Client: A phenylalanine sits in a loop of my target, phosphoglucomutase from Eubacteriales. What does a nanobody need to bind the surface around it?

The target sequence is: MFVEKLNKKPSGVYIIEEEKDIVNGIWEGFLDHDNVNHQSISIYTEPKFTGEKVDNYFISTPSETPWKTHLKVFSKSEKIYIVYETTGDQVEAEDINSINQRFDDYRENGVIDGGYFIRDGDM

The starting nanobody is: QVQLQESGGGLVQAGGSLRLSCAASGNTSSIFIMGWYRQAPGKEREFVAGILSTLTNYADSVKGRFTISRDNAKNTVYLQMNSLKPEDTAVYYCAATLRGDPGQYWGQGTQVTVSS

This is the structural model for those sequences.
């Protein structure tokens, strides 16, 4: 499923919560959105900042994509809920290429519909 | 670092109301999330209510009876507790999560006792 990108806000922030599954005491991965305020990251064992606070985690940022945020979280809970602030997502070349690919797919498989698409068996 | 001071606890009959206050001092500009927890004798501390900006959340056992609110000018968070039940008897703690700090800060607690 495509995760919808967040438009950059000129002022203010989005507040995001992501549910993650702990497997063998660990969840490791990237947050869904970019430009996360690392100081706003707060992790809980129940949704909407309830349950127990999880404080055993590490934050990192890839040098080549500094707008992305990676976490490694340790918890005995089956699920965790990561709350954070973001100003919105970075537009990347792959986002544009993905749009073009979907247009190409539509043109090849559906754009002919209703026009003069020649179906097998038309005589 | 922040210091949290609760007040407003006491003895009240079932069906009554109390309003708890939590005044924050110190590095209050770093406060991100504030909330209330409670601990009854012999039980683990449990979440009651929390506030993040304008977002609020409540434990199921208090929804519709308790209201959390925040006065940013006074750096104070309130818990309005209505329709109190004996099961609400506990020490109530204020908690704060600061930006950039993975832990939580706690007040000393205030006793709430609801008599039947």
């Amino acid at each position: 499923m495509f995760v919808e990108k967040l438009n950059k806000k000129p002022s203010g922030v989005y507040i995001i919560e992501e549910e993650k599954d702990i497997v063998n005491g660990i969840w490791e991965g990237f947050l869904d959105h970019d430009n996360v305020n690392h100081q706003s990251i707060s992790i809980y064992t129940e949704p909407k900042f309830t349950g127990e606070k999880v404080d055993n985690y590490f934050i990192s940022t890839p040098s080549e994509t500094p707008w992305k945020t990676h976490l490694k979280v340790f918890s005995k809970s089956e699920k965790i809920y990561i709350v954070y602030e973001t100003t919105g997502d970075q537009v990347e070349a792959e986002d544009i290429n993905s749009i073009n690919q979907r247009f190409d797919d539509y043109r090849e498989n559906g754009v002919i519909d209703g026009g003069y698409f020649i179906r097998d068996g038309d005589m | 670092q922040v210091q949290l001071q609760e007040s407003g606890g006491g003895l009240v009959q079932a069906g009554g109301s109390l309003r708890l206050s939590c005044a924050a001092s110190g590095n209050t500009s770093s406060i991100f999330i504030m909330g209330w927890y409670r601990q009854a004798p012999g039980k683990e501390r449990e979440f009651v209510a929390g506030i993040l900006s304008t977002l609020t959340n409540y434990a199921d056992s208090v929804k519709g009876r308790f209201t959390i609110s925040r006065d940013n000018a006074k750096n104070t968070v309130y818990l309005q507790m209505n329709s109190l039940k004996p099961e609400d008897t506990a020490v109530y703690y204020c908690a704060a999560t600061l930006r950039g700090d993975p832990g939580q800060y706690w007040g000393q607690g205030t006793q709430v006792t609801v008599s039947s």

Consultant: All structures and binding changes here are computed, and none is confirmed by experiment. Numbering is sequential along each chain, without an antibody scheme.

That phenylalanine is target Phe49, contacted by the binder's Ile33 in CDR1 and Leu52, Leu55 and Asn57 in CDR2. CDR3 meets a more polar area that includes target Gln39, Tyr44 and Lys53. Each variant is compared with the parent, meaning the best design so far.

Client: What does R99P do in CDR3?

Consultant: It ranks far worse. Binder Arg99 lies against target Gln39 and forms a salt bridge with Glu85. Proline removes that charge and restricts the backbone, and either could matter in this parent. The variant has no reliable pose to tell us which.

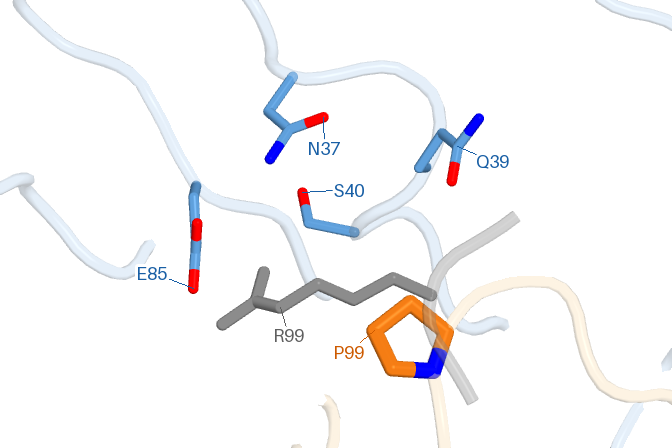
R99P near target Gln39, Ser40 and Glu85, with the old side chain gray, the new one orange and target residues blue. Dashes in these pictures mark polar contacts in a single prediction; the description keeps to bonds found in a majority of the models.

Client: And F32S in CDR1?

Consultant: The predicted effect is strongly negative. The binder's Phe32 ring covers target Ser40, Ser42 and Glu85. Serine's placement is uncertain, but it is probably too small to replace that broad contact.

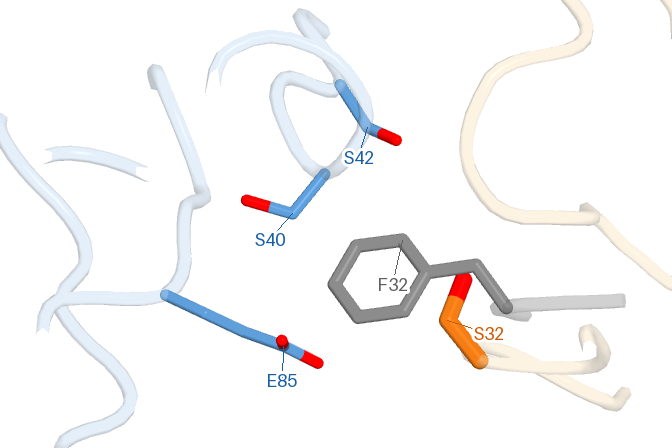
F32S beside target Ser40, Ser42 and Glu85.

Client: What about T97D together with R99P?

Consultant: The pair ranks worse. Besides removing Arg99, it replaces CDR3's Thr97, which hydrogen-bonds to target Tyr44 and touches Lys53. The new contacts are unresolved. The setback is smaller than with R99P alone, suggesting that aspartate partly offsets it.

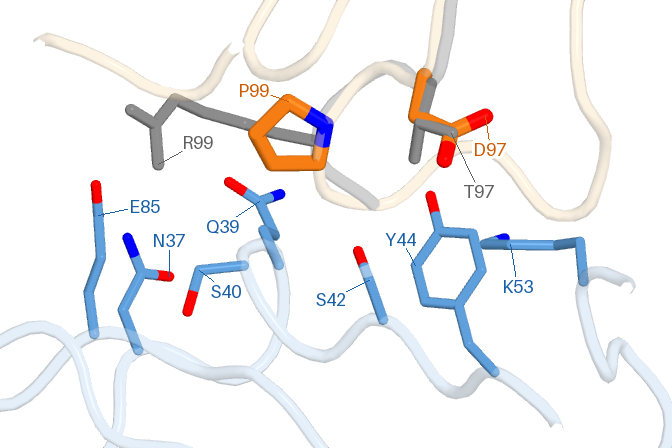
T97D and R99P laid onto the parent's pose, near target Gln39, Tyr44, Lys53 and Glu85.

Client: How do G50D and S53Y fare in CDR2?

Consultant: That variant is predicted to bind far worse. Binder Gly50 only grazes target Phe49, as binder Ser53 does target Ile15. Added charge and bulk may fit poorly beside these hydrophobic residues, but there is no dependable pose, and neither mutation can be singled out.

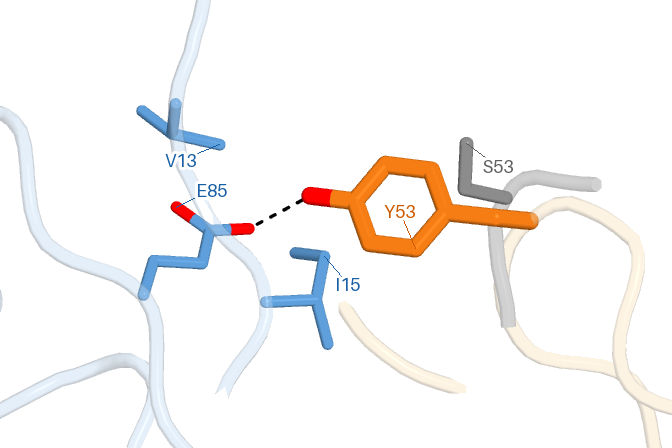
S53Y near target Val13, Ile15 and Glu85.

Client: What happens with L98V?

Consultant: It ranks about the same, so the parent stays. Leu98 in CDR3 hardly reaches target Gln39, and valine makes no consistent contact. Elsewhere, binder Phe32 gains target Val83 while binder Leu55 loses target Ile15, possibly an even trade.

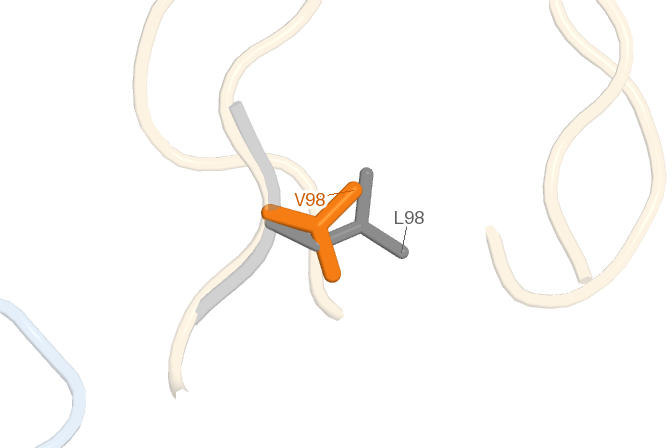
L98V, with no target residue close enough to draw.

Client: And N57R?

Consultant: It is predicted to impair binding. Binder Asn57 hydrogen-bonds to the backbone of target Lys48 and nestles against Lys48, Phe49 and Thr50. Arginine cannot be placed with confidence. Its long, positive side chain may suit this lysine-bearing loop less than a short amide does.

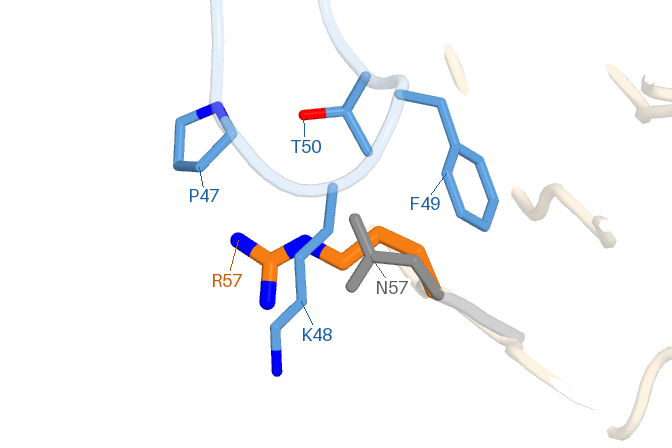
N57R beside target Pro47, Lys48, Phe49 and Thr50.

Client: What does L55I change?

Consultant: Predicted binding is essentially unchanged. Isoleucine keeps the leucine's contacts with target Ile15 and Phe49, although binder Asn57 loses touch with target Thr50. This CDR2 position seems to tolerate a different hydrophobic shape.

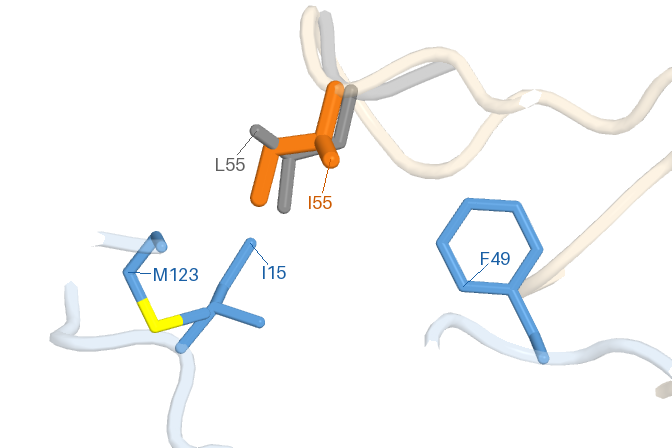
L55I near target Ile15, Phe49 and Met123.

Client: And L55F at the same position?

Consultant: The predicted effect is neutral again. The ring contacts target Ile15 but no longer Phe49, so extra size brings no apparent gain. The parent keeps Leu55.

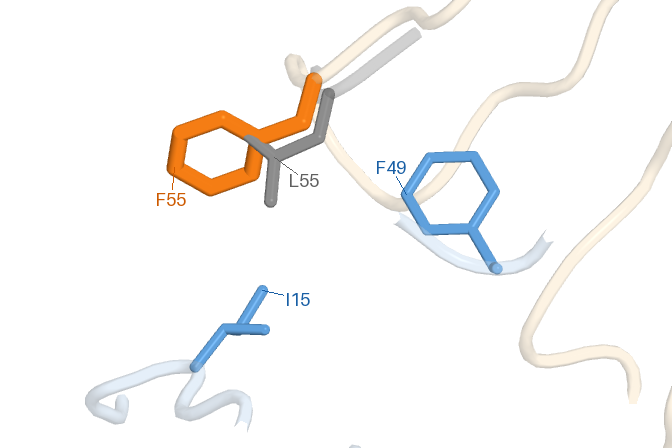
L55F with target Ile15 and Phe49.

Client: How about T97N with G103N, both in CDR3?

Consultant: This variant ranks worse. Asparagine could disturb the hydrogen bond from binder position 97 to target Tyr44. Binder Gly103, which skims target Lys53 and Asp55, may supply useful backbone flexibility. Without a reliable pose, the cause stays open.

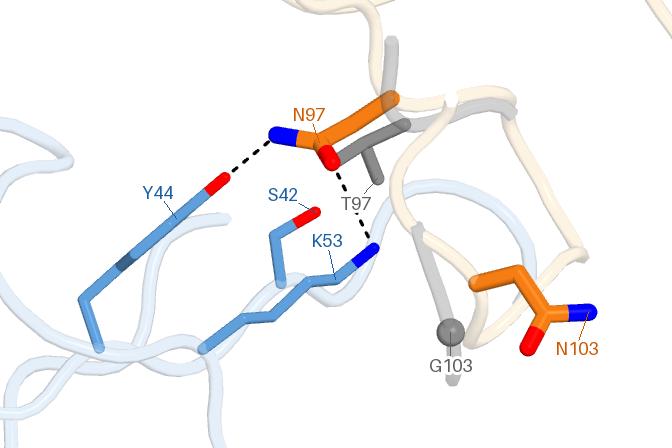
T97N and G103N near target Ser42, Tyr44 and Lys53.

Client: What of F32W with N57D?

Consultant: Together they are predicted to impair binding severely. Tryptophan may be too large for the space binder Phe32 fills over target Ser40, Ser42 and Glu85. Aspartate lacks the amide hydrogen that binder Asn57 can donate to the target's Lys48 backbone. Both explanations are inferences, since the new arrangement is uncertain.

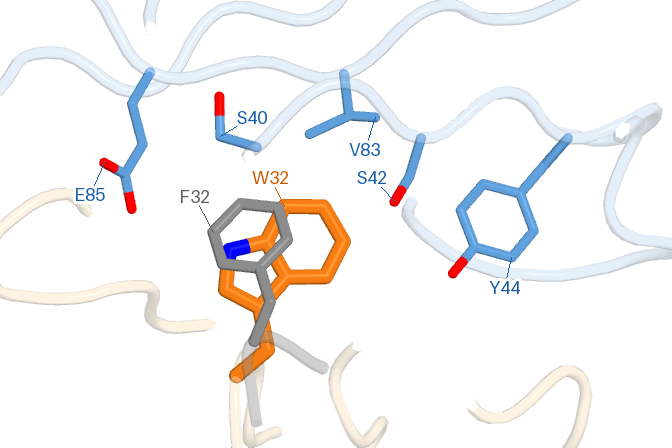
F32W among target Ser40, Ser42, Tyr44, Val83 and Glu85.

Client: And L52E with T97D?

Consultant: The pair ranks far worse and gives no trustworthy pose. Binder Leu52 rests on target Ile15 and Phe49, where burying a carboxylate would probably be costly. Binder Thr97, the partner of target Tyr44, changes too, so glutamate's share is not isolated.

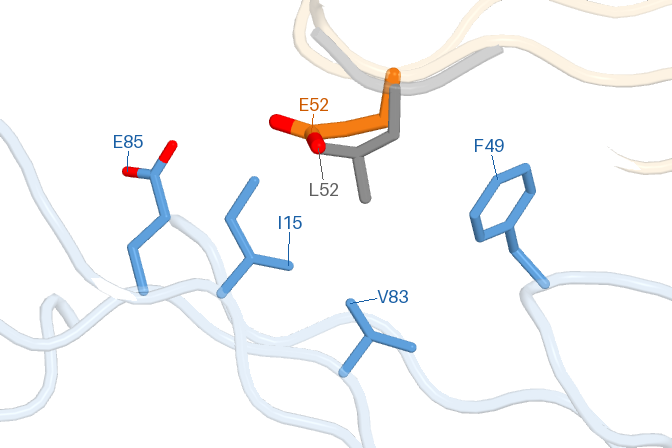
L52E laid onto the parent's pose, near target Ile15, Phe49, Val83 and Glu85.

Client: How does I51F with T97K do?

Consultant: Its predicted effect is strongly negative. Ile51 in CDR2 has only marginal contact with target Phe49, so its contacts explain little. Lysine at binder position 97 could lose the bond to target Tyr44 and repel Lys53, though no firm pose supports this.

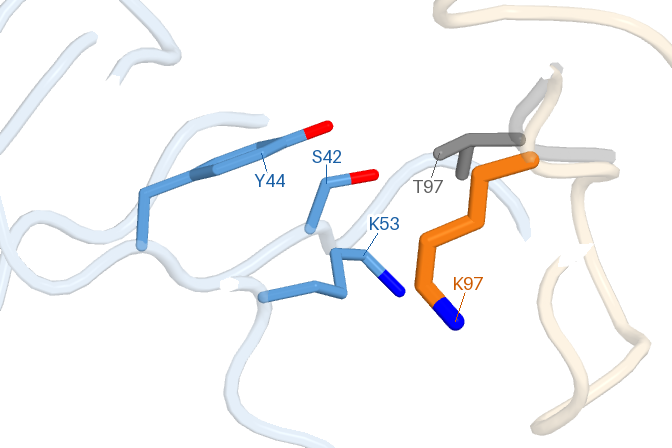
T97K laid onto the parent's pose, beside target Ser42, Tyr44 and Lys53.

Client: What does L52F do alone?

Consultant: It is predicted to bind far worse. Phenylalanine is hydrophobic like the leucine that meets target Ile15 and Phe49, so size or shape is the likely problem, although its contacts are unknown. Binder position 52 appears much stricter than position 55.

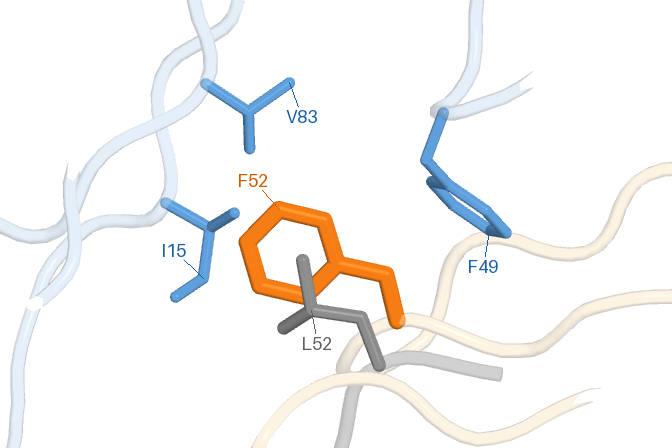
L52F near target Ile15, Phe49 and Val83.

Client: And R99H?

Consultant: It ranks far worse, leaving the starting design as the parent. Histidine is shorter than arginine and mostly uncharged, so it probably cannot keep the salt bridge to target Glu85. Where it settles is unclear.

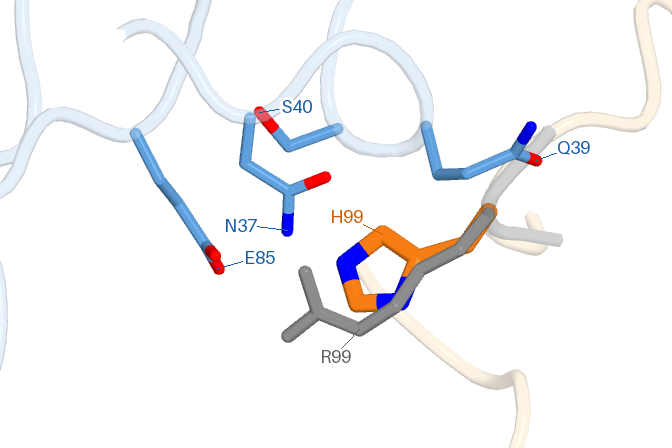
R99H near target Gln39, Ser40 and Glu85.

Client: What about T97D with Q104M?

Consultant: This variant ranks better and becomes the parent. Binder Asp97 keeps the hydrogen bond to target Tyr44, adds one to Ser42 and forms a salt bridge with Lys53. A carboxylate suits that cluster of two hydroxyls and a positive charge. Met104, also in CDR3, lies against target Lys53, which glutamine scarcely reached.

The backbone bond to Lys53 shifts from binder Pro102 to Asp101 and Gly103. Binder Phe32 gains target Val83, while binder Leu55 and Asn57 lose target Phe49 and Thr50, respectively. This comparison credits only the pair.

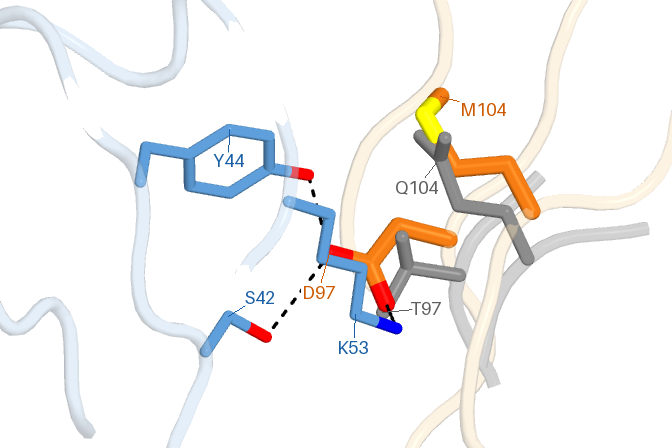
T97D and Q104M with target Ser42, Tyr44 and Lys53.

Client: How does R99P fare on this parent?

Consultant: Here it is predicted to improve binding, and it is carried forward. Binder Pro99 gives up the salt bridge to target Glu85 but keeps Gln39 and adds Ser40. Binder Gly100 loses its backbone bond to target Gln39, while binder Leu98 gains one to target Lys53.

The same mutation ranks far worse on the starting design. Perhaps a loop anchored around Lys53 can spare the arginine and benefit from proline's rigidity. This variant also differs from the earlier T97D and R99P pair only by Q104M, so methionine matters in this combination.

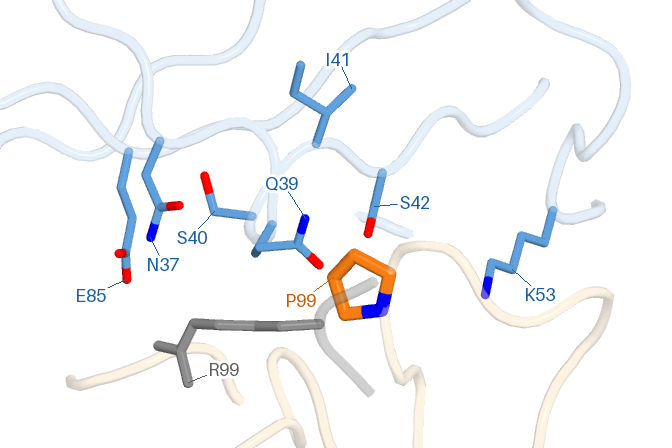
R99P near target Gln39, Ser40, Lys53 and Glu85.

Client: And L98V on that parent?

Consultant: The predicted effect is positive, and the mutation is kept. Binder Val98 makes the same backbone hydrogen bond to target Lys53 as leucine, so the contacts do not explain the gain. Valine branches close to the backbone and may favor this remodelled loop's shape, which would fit its neutral effect in the starting design.

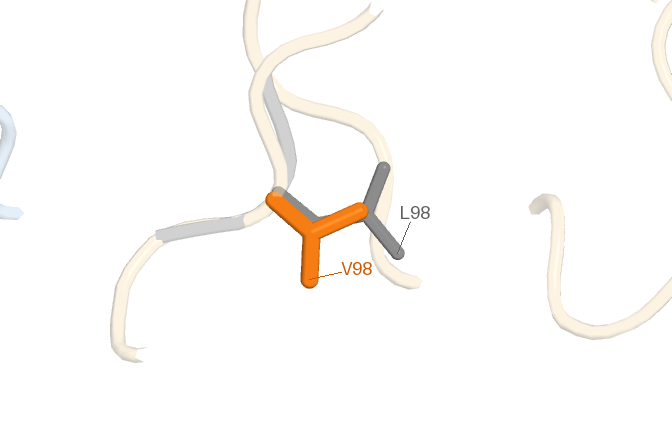
L98V, with no target residue near enough to be shown.

Client: Which design is best overall?

Consultant: The one carrying T97D, L98V, R99P and Q104M, all in CDR3. It ranks far better than the start, and its interface is predicted with moderate confidence.

Its sequence is: QVQLQESGGGLVQAGGSLRLSCAASGNTSSIFIMGWYRQAPGKEREFVAGILSTLTNYADSVKGRFTISRDNAKNTVYLQMNSLKPEDTAVYYCAADVPGDPGMYWGQGTQVTVSS

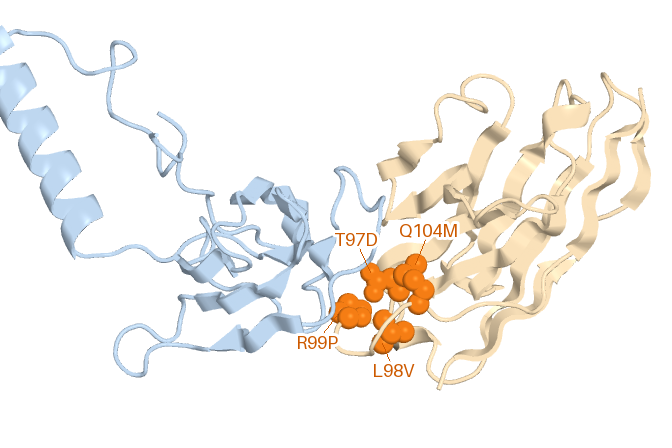
The whole final complex, with the target pale blue, the binder pale orange and side chains that differ from the start as orange spheres.

Client: So what does this target want from a binder?

Consultant: The predictions favor well-fitted hydrophobic contacts beside a polar network. Binder Phe32 covers target Ser40, Ser42 and Val83 through Glu85. Binder Ile33 meets target Tyr44 and Phe49, and binder Leu52 meets Ile15 and Phe49. Position 55 accepts leucine, isoleucine or phenylalanine, while position 57 favors asparagine against the target's Lys48 backbone.

In CDR3, they favor Asp97 bonding to target Ser42, Tyr44 and Lys53, accompanied by Met104, with the loop's backbone also engaging Lys53. Pro99 and then Val98 help in that setting, though neither helps the starting design alone.

They disfavor serine at binder position 32, phenylalanine at 52, arginine at 57 and replacing Arg99 in the original loop. More tentatively, because the evidence comes from paired mutations, they argue against acidic side chains facing target Phe49 and a positive charge facing Lys53.